# Reading mutations in a minibinder for arabinose-5-phosphate isomerase

The target, arabinose-5-phosphate isomerase from Alphaproteobacteria (possibly a single domain): MLIQKFLPTARRHLQSIDVSAALLQAARRLGEGCDMLLVCDAAGRLAGVLTKTDVVRQTGRCAGASCTAPIVQAMTRDVTIVTPDGWLQDVWDVMKTRGFKNIPVVDANRHPLGVLNARDVLQTLLQEVQEEENLLHDYVMNIGYR

The starting 66-residue minibinder: MSNLSEEEIDKIIKKTFKLYKSGKISDSQWDELIVVVLKLSNGEKLSKDEEKFLKKIIEEIEKHSQ

Backbone model:
Amino acid sequence: MLIQKFLPTARRHLQSIDVSAALLQAARRLGEGCDMLLVCDAAGRLAGVLTKTDVVRQTGRCAGASCTAPIVQAMTRDVTIVTPDGWLQDVWDVMKTRGFKNIPVVDANRHPLGVLNARDVLQTLLQEVQEEENLLHDYVMNIGYR
Amino acid sequence: MSNLSEEEIDKIIKKTFKLYKSGKISDSQWDELIVVVLKLSNGEKLSKDEEKFLKKIIEEIEKHSQ
Repeated sequence: MLIQKFLPTARRHLQSIDVSAALLQAARRLGEGCDMLLVCDAAGRLAGVLTKTDVVRQTGRCAGASCTAPIVQAMTRDVTIVTPDGWLQDVWDVMKTRGFKNIPVVDANRHPLGVLNARDVLQTLLQEVQEEENLLHDYVMNIGYR
Repeated sequence: MSNLSEEEIDKIIKKTFKLYKSGKISDSQWDELIVVVLKLSNGEKLSKDEEKFLKKIIEEIEKHSQ
């Protein structure tokens, strides 16, 4: 399956934040159930990602009860991304090899299109395998005899 | 031990997915299995709790394989 065909599912996980936003704002969104925030620059291009781990790491470096560090200081810049012309099975292989639960999808201009979540990717691939097995079984049963 | 082959991991995934679709595995159990599978595939060690969880899943698979 092309990632292009998976985009409606991936779009449901798209959560972005401007690189100029406060870290506390990002922390609140991550605390409310967002697994990964896509950090975007003023042109809407992906500059990095932010997870709960990134926030915890940054707050451990801050003094006092409030952290005023900018998102750009806390975010992960070295981001593995994919594009819509890639294959979903290759995404699953990367997820397994690298231990990634979420991978951003971007267009040719690095604008976010969605987030590939390991649960959704795996379930989609398993459903495809089951459908292929069902079609082969039906074909065998129908070509045999009257 | 967490020395499962890629083939054994794939079998566990497929069998657990069938149990999940039939309602015998909860959403939270399915989510935890995905975490465990990613750790195993990446070569990470499982925690004691994760090993107990995997053992319980394997027992559920065997229970319903009859």

The target's site spans two helical stretches, Trp92 to Arg98 and Ala118 to Gln130, plus the loop residues Gly99, Phe100 and Lys101. Below, residues numbered 92 or higher are always the target's, and all others are the binder's. Every structure and binding outcome here is a computer prediction, not a measurement. Each step alters the current lead, the best design so far, and is judged against it.

## Step 1: I34D

Ile34, in the binder's second helix, lies against the target's Arg119. What does I34D do?

Result: Predicted binding is greatly reduced, and no reliable pose emerges. Although aspartate could pair with arginine, this spot probably needs nonpolar bulk, and burying a charge is costly.

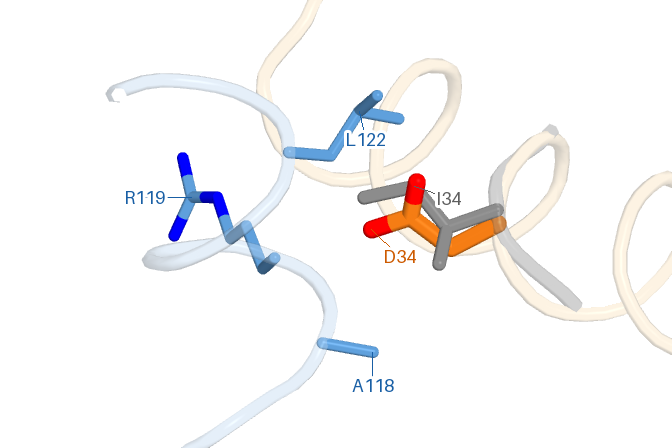
I34D, overlaid on the earlier design's pose near Ala118, Arg119 and Leu122, with the old side chain gray, the new one orange and target residues blue. Each close-up shows one of several predicted models, with close polar atoms joined by dashes; only those that persist from model to model count as bonds in the text.

## Step 2: W30H

Trp30, in the second helix, contacts the target's Arg119, Leu122, Gln123 and Leu126, and hydrogen-bonds to Gln123. How does W30H fare?

Result: The modelled interaction gets much weaker, with no dependable placement of the binder. Histidine's smaller, more polar ring likely cannot cover the same surface.

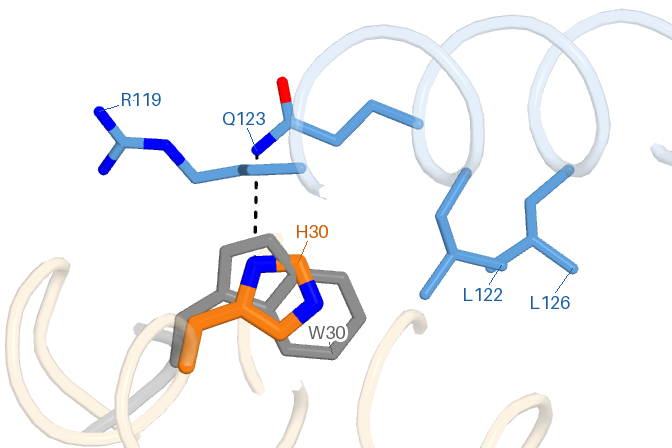
W30H with Arg119, Leu122, Gln123 and Leu126.

## Step 3: Y20E

Tyr20, in the first helix, hydrogen-bonds to the target's Arg119. What follows from Y20E?

Result: This mutation is expected to reduce affinity. Glu20 only grazes Gln123, and Trp30 loses its hydrogen bond to that residue. The aromatic ring may have been supporting neighboring contacts.

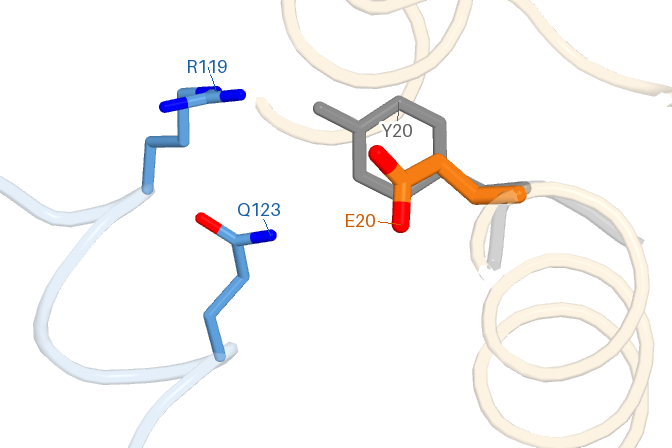
Y20E with Arg119 and Gln123.

## Step 4: W30M

The starting design is still the current lead, with Trp30 spanning four target residues. What happens with W30M?

Result: Predicted binding falls sharply. Met30 just brushes Leu122, and Ile13 loses Leu126, although Ile34 gains Ala118. Hydrophobicity alone seems insufficient without tryptophan's broad ring and hydrogen-bond donor.

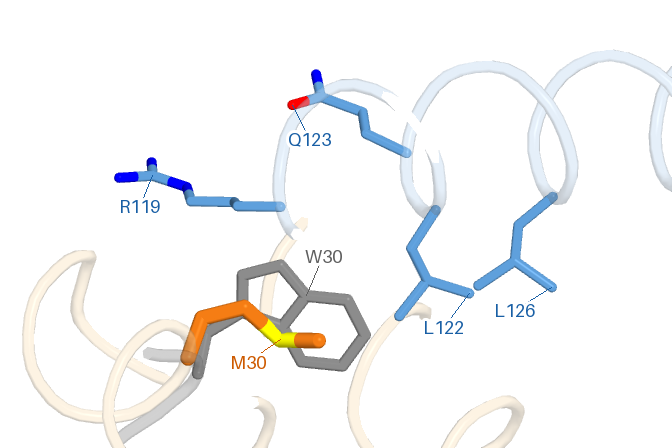
W30M with Arg119, Leu122, Gln123 and Leu126.

## Step 5: K14R, W30Y and D31E

Lys14, in the first helix, lightly touches the target's Leu126. Trp30 covers its helical patch, while Asp31 rests against Arg119 and forms a salt bridge with it. How do K14R, W30Y and D31E perform together?

Result: The combination is predicted to be strongly deleterious and yields no trustworthy pose. Losing Trp30 is a plausible cause, given steps 2 and 4, but the three effects cannot be separated.

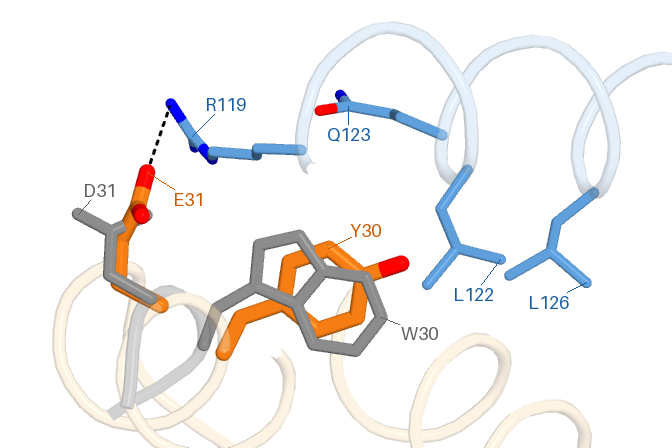
W30Y and D31E with Arg119, Leu122, Gln123 and Leu126.

## Step 6: E6M, I13T and N42F

In the first helix, Glu6 forms a salt bridge with the target's Lys96, and Ile13 meets Leu122 and Leu126. Asn42, in the second, touches Gly99. What comes of E6M, I13T and N42F?

Result: Expected affinity drops steeply, and the binder's position becomes uncertain. The lost charge pair or crowding by phenylalanine near the loop could contribute, but no single mutation can be blamed.

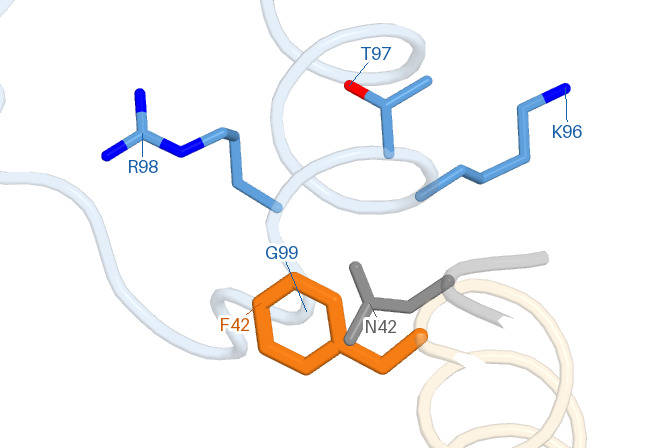
N42F with Lys96, Thr97, Arg98 and Gly99.

## Step 7: Y20F

Tyr20 still hydrogen-bonds to the target's Arg119. What is the effect of Y20F, which removes only its hydroxyl?

Result: Predicted binding is improved, and this variant becomes the current lead. Phe20 makes only glancing contact with Arg119 and Gln123, so the contacts do not explain the gain. Together with step 3, it suggests that the ring matters more than the hydrogen bond.

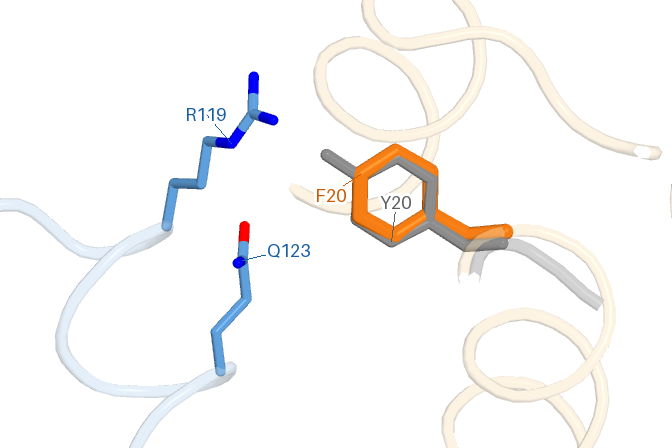
Y20F with Arg119 and Gln123.

## Step 8: K21Q

Lys21, in the first helix, hydrogen-bonds to the target's Gln130. How does K21Q compare?

Result: The modelled interaction gets stronger, so Gln21 joins Phe20 in the current lead. The hydrogen bond persists, and the binder's Phe17 now reaches Gln130 too. A shorter, neutral amide may let this end of the helix settle more snugly.

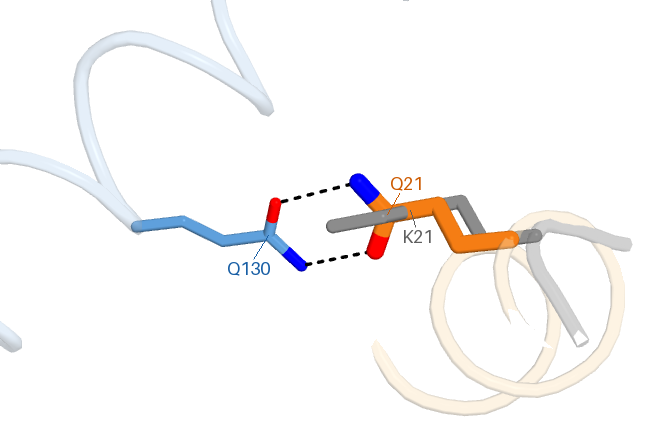
K21Q with Gln130.

## Step 9: E7R

Glu7, in the first helix, has no lasting contact with the target. What does the charge reversal E7R do?

Result: Predicted binding is essentially unchanged, and the current lead stands. Arg7 also stays clear of the target, which probably explains why either charge is tolerated.

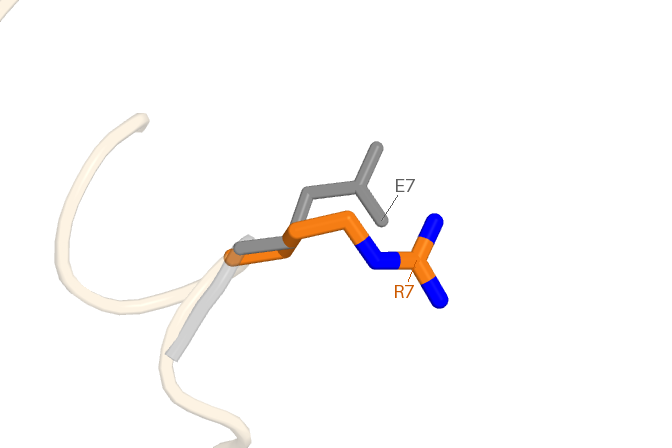
E7R, with no target residue near enough to draw.

## Step 10: I13T

Ile13 lies against the target's Leu122 and Leu126. How does I13T fare by itself?

Result: It is predicted to be about neutral and is not kept. Thr13 retains Leu122, perhaps through its methyl group, but loses Leu126. This suggests that I13T alone did not cause the drop in step 6, although the lead has since changed.

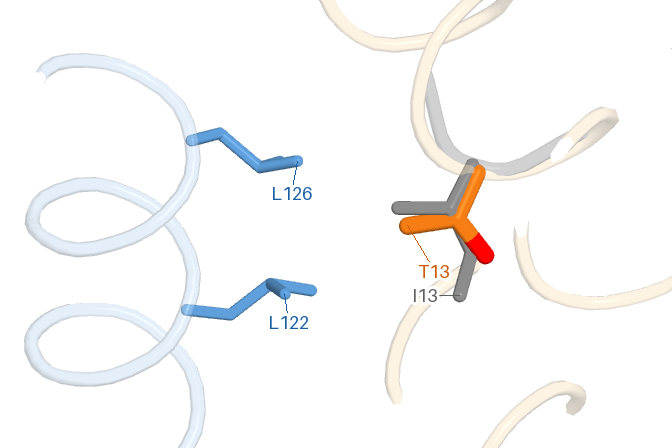
I13T with Leu122 and Leu126.

## Step 11: Q21L

Gln21 hydrogen-bonds to the target's Gln130. What happens with Q21L?

Result: The modelled interaction gets weaker. Leu21 makes no consistent target contact, and Phe17 also loses Gln130. Unlike lysine and glutamine, leucine has no side-chain group for hydrogen bonding, which this position appears to favor.

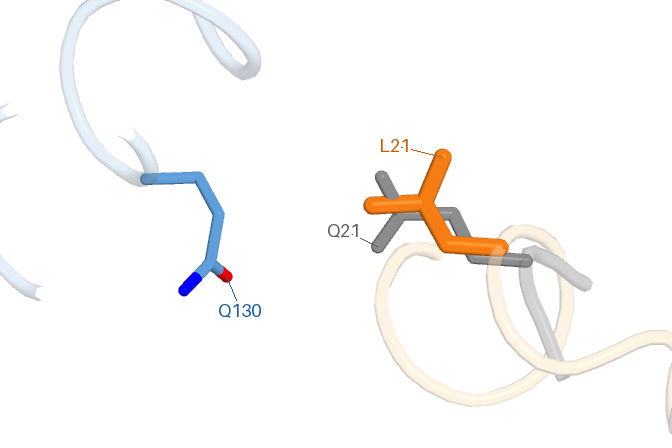
Q21L with Gln130.

## Step 12: E7R, N42S and E44Q

Asn42 touches the target's Gly99, while Glu7 and the loop residue Glu44 have no persistent partners on the target. What do E7R, N42S and E44Q do together?

Result: The trio is expected to enhance affinity, and all three enter the current lead. The backbone of Ser42 hydrogen-bonds to that of Lys96, Gln44 skims Gly99, and Arg7 remains out of contact. Since E7R alone was neutral, the gain probably involves the other two. Serine's small size may allow a closer approach, but neither mutation was tested alone.

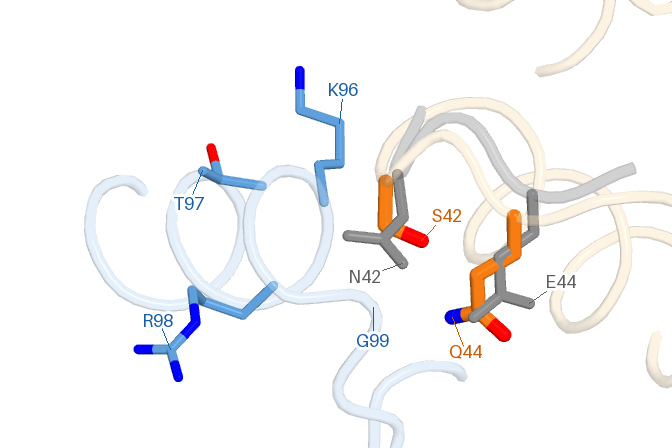
N42S and E44Q with Lys96, Thr97, Arg98 and Gly99.

## Step 13: L38E

In the current lead, Leu38 of the second helix nestles against the target's Trp92, Met95 and Lys101. What is the outcome of L38E?

Result: This mutation is expected to reduce affinity severely. Glu38 makes only faint contacts with Trp92, Lys96, Gly99, Phe100, Lys101 and Ala118. Ile34 gains Leu122, but Val37 loses Trp92 and Ser42 loses its backbone hydrogen bond. A carboxylate probably suits this largely nonpolar patch poorly, despite the nearby lysines.

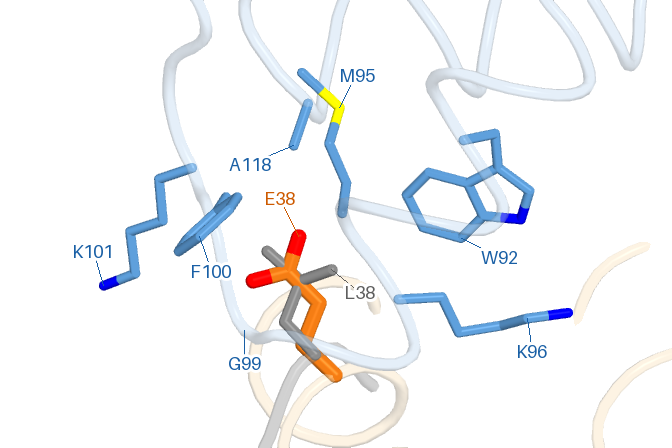
L38E with Trp92, Met95, Lys96, Gly99, Phe100, Lys101 and Ala118.

## Step 14: F20S

Phe20 sits in light contact with the target's Arg119 and Gln123. What does F20S change?

Result: Predicted binding is reduced. Ser20 no longer engages the target, and Phe17 loses Gln130. As with glutamate in step 3, removing the ring disturbs a neighbor, suggesting that aromatic bulk here braces the interface.

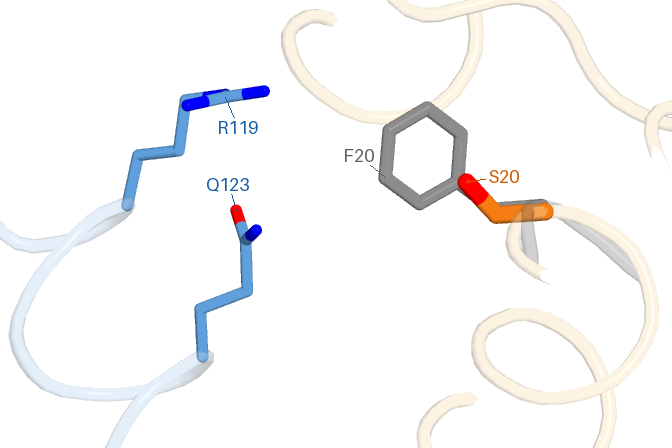
F20S with Arg119 and Gln123.

## Step 15: F53L

Phe53, in the third helix, has no regular contact with the target. How does F53L perform?

Result: The modelled interaction stays about as strong, so the current lead remains. Leu53 is also away from the interface, and may be hydrophobic enough to fill any structural role.

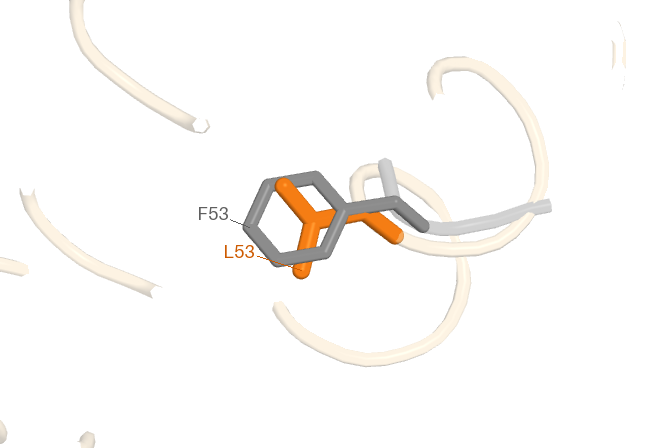
F53L, with no target residue within drawing range.

## Step 16: K24I

Lys24, in the loop between the first two helices, forms no stable target contact. What follows from K24I?

Result: The mutation is predicted to be roughly neutral and is not adopted. Ile24 finds no partner either, so its added hydrophobicity presumably has nothing to act on.

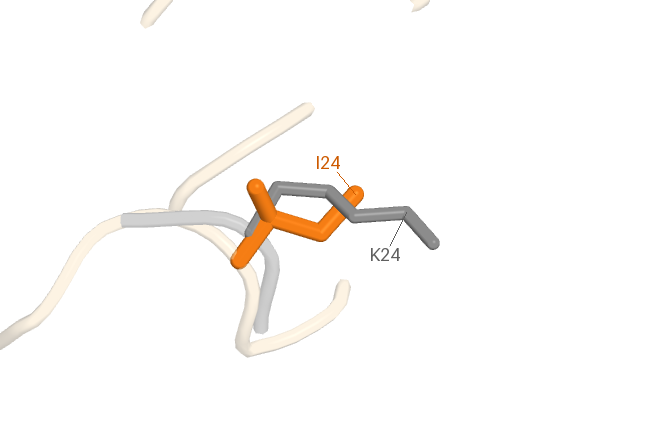
K24I, with no target residue close enough to show.

## Step 17: F17L

Phe17, in the first helix, contacts the target's Gln123, Leu126, Gln127 and Gln130. What is the effect of F17L?

Result: Predicted binding is greatly reduced. Leu17 keeps only Leu126, while Ile13 and Trp30 both lose that residue and Val37 loses Trp92. The flat ring likely helps seat the whole binder in a way that leucine cannot.

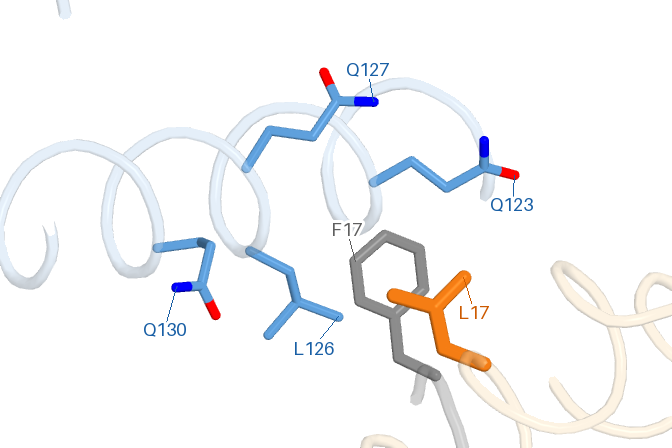
F17L with Gln123, Leu126, Gln127 and Gln130.

## Step 18: S28G, V35E and H64M

Ser28 and Val35, in the second helix, and His64, in the third, all lack sustained target contacts. How do S28G, V35E and H64M fare together?

Result: Predicted binding is about the same, and none is carried forward. Glu35 forms a salt bridge with Lys101 and Ile34 gains Leu122, while Gly28 and Met64 stay off the target. An exposed salt bridge may add little, or another mutation may offset it.

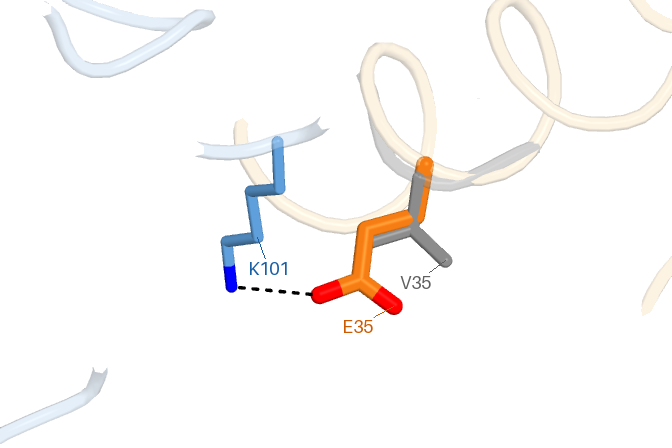
V35E with Lys101.

## What this target wants from a binder

The best design overall is the lead from step 12: MSNLSEREIDKIIKKTFKLFQSGKISDSQWDELIVVVLKLSSGQKLSKDEEKFLKKIIEEIEKHSQ

It carries E7R, Y20F, K21Q, N42S and E44Q. Its interface is modelled with confidence, and its predicted binding is far better than that of the starting design.

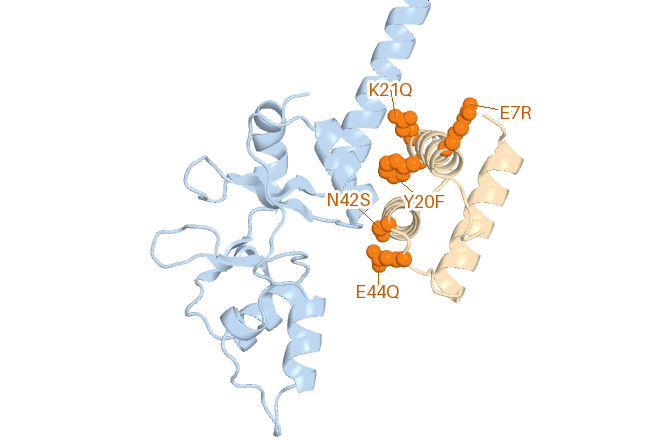
The final complex, with the target pale blue, the binder pale orange and side chains that differ from the start shown as orange spheres.

The predictions favor large aromatics against the target's helix from Arg119 to Gln130: tryptophan at binder position 30 and phenylalanine at 17. They also favor nonpolar side chains at 34, beside Arg119, and at 38, against Trp92 and Met95.

Around this core, the preferred choices are phenylalanine at 20 and glutamine at 21, which hydrogen-bonds to Gln130. Ser42 and Gln44 are favored as part of a combination. The best design retains salt bridges from Glu6 to Lys96 and from Asp27 and Asp31 to Arg119, though none was tested in isolation. Positions 7, 13, 24 and 53 tolerate the substitutions tried singly.

The predictions argue against shrinking the aromatics at 17 and 30, removing the ring at 20, or giving up the hydrogen bond at 21. They also disfavor acidic residues at 34 and 38, even with positive target residues close by.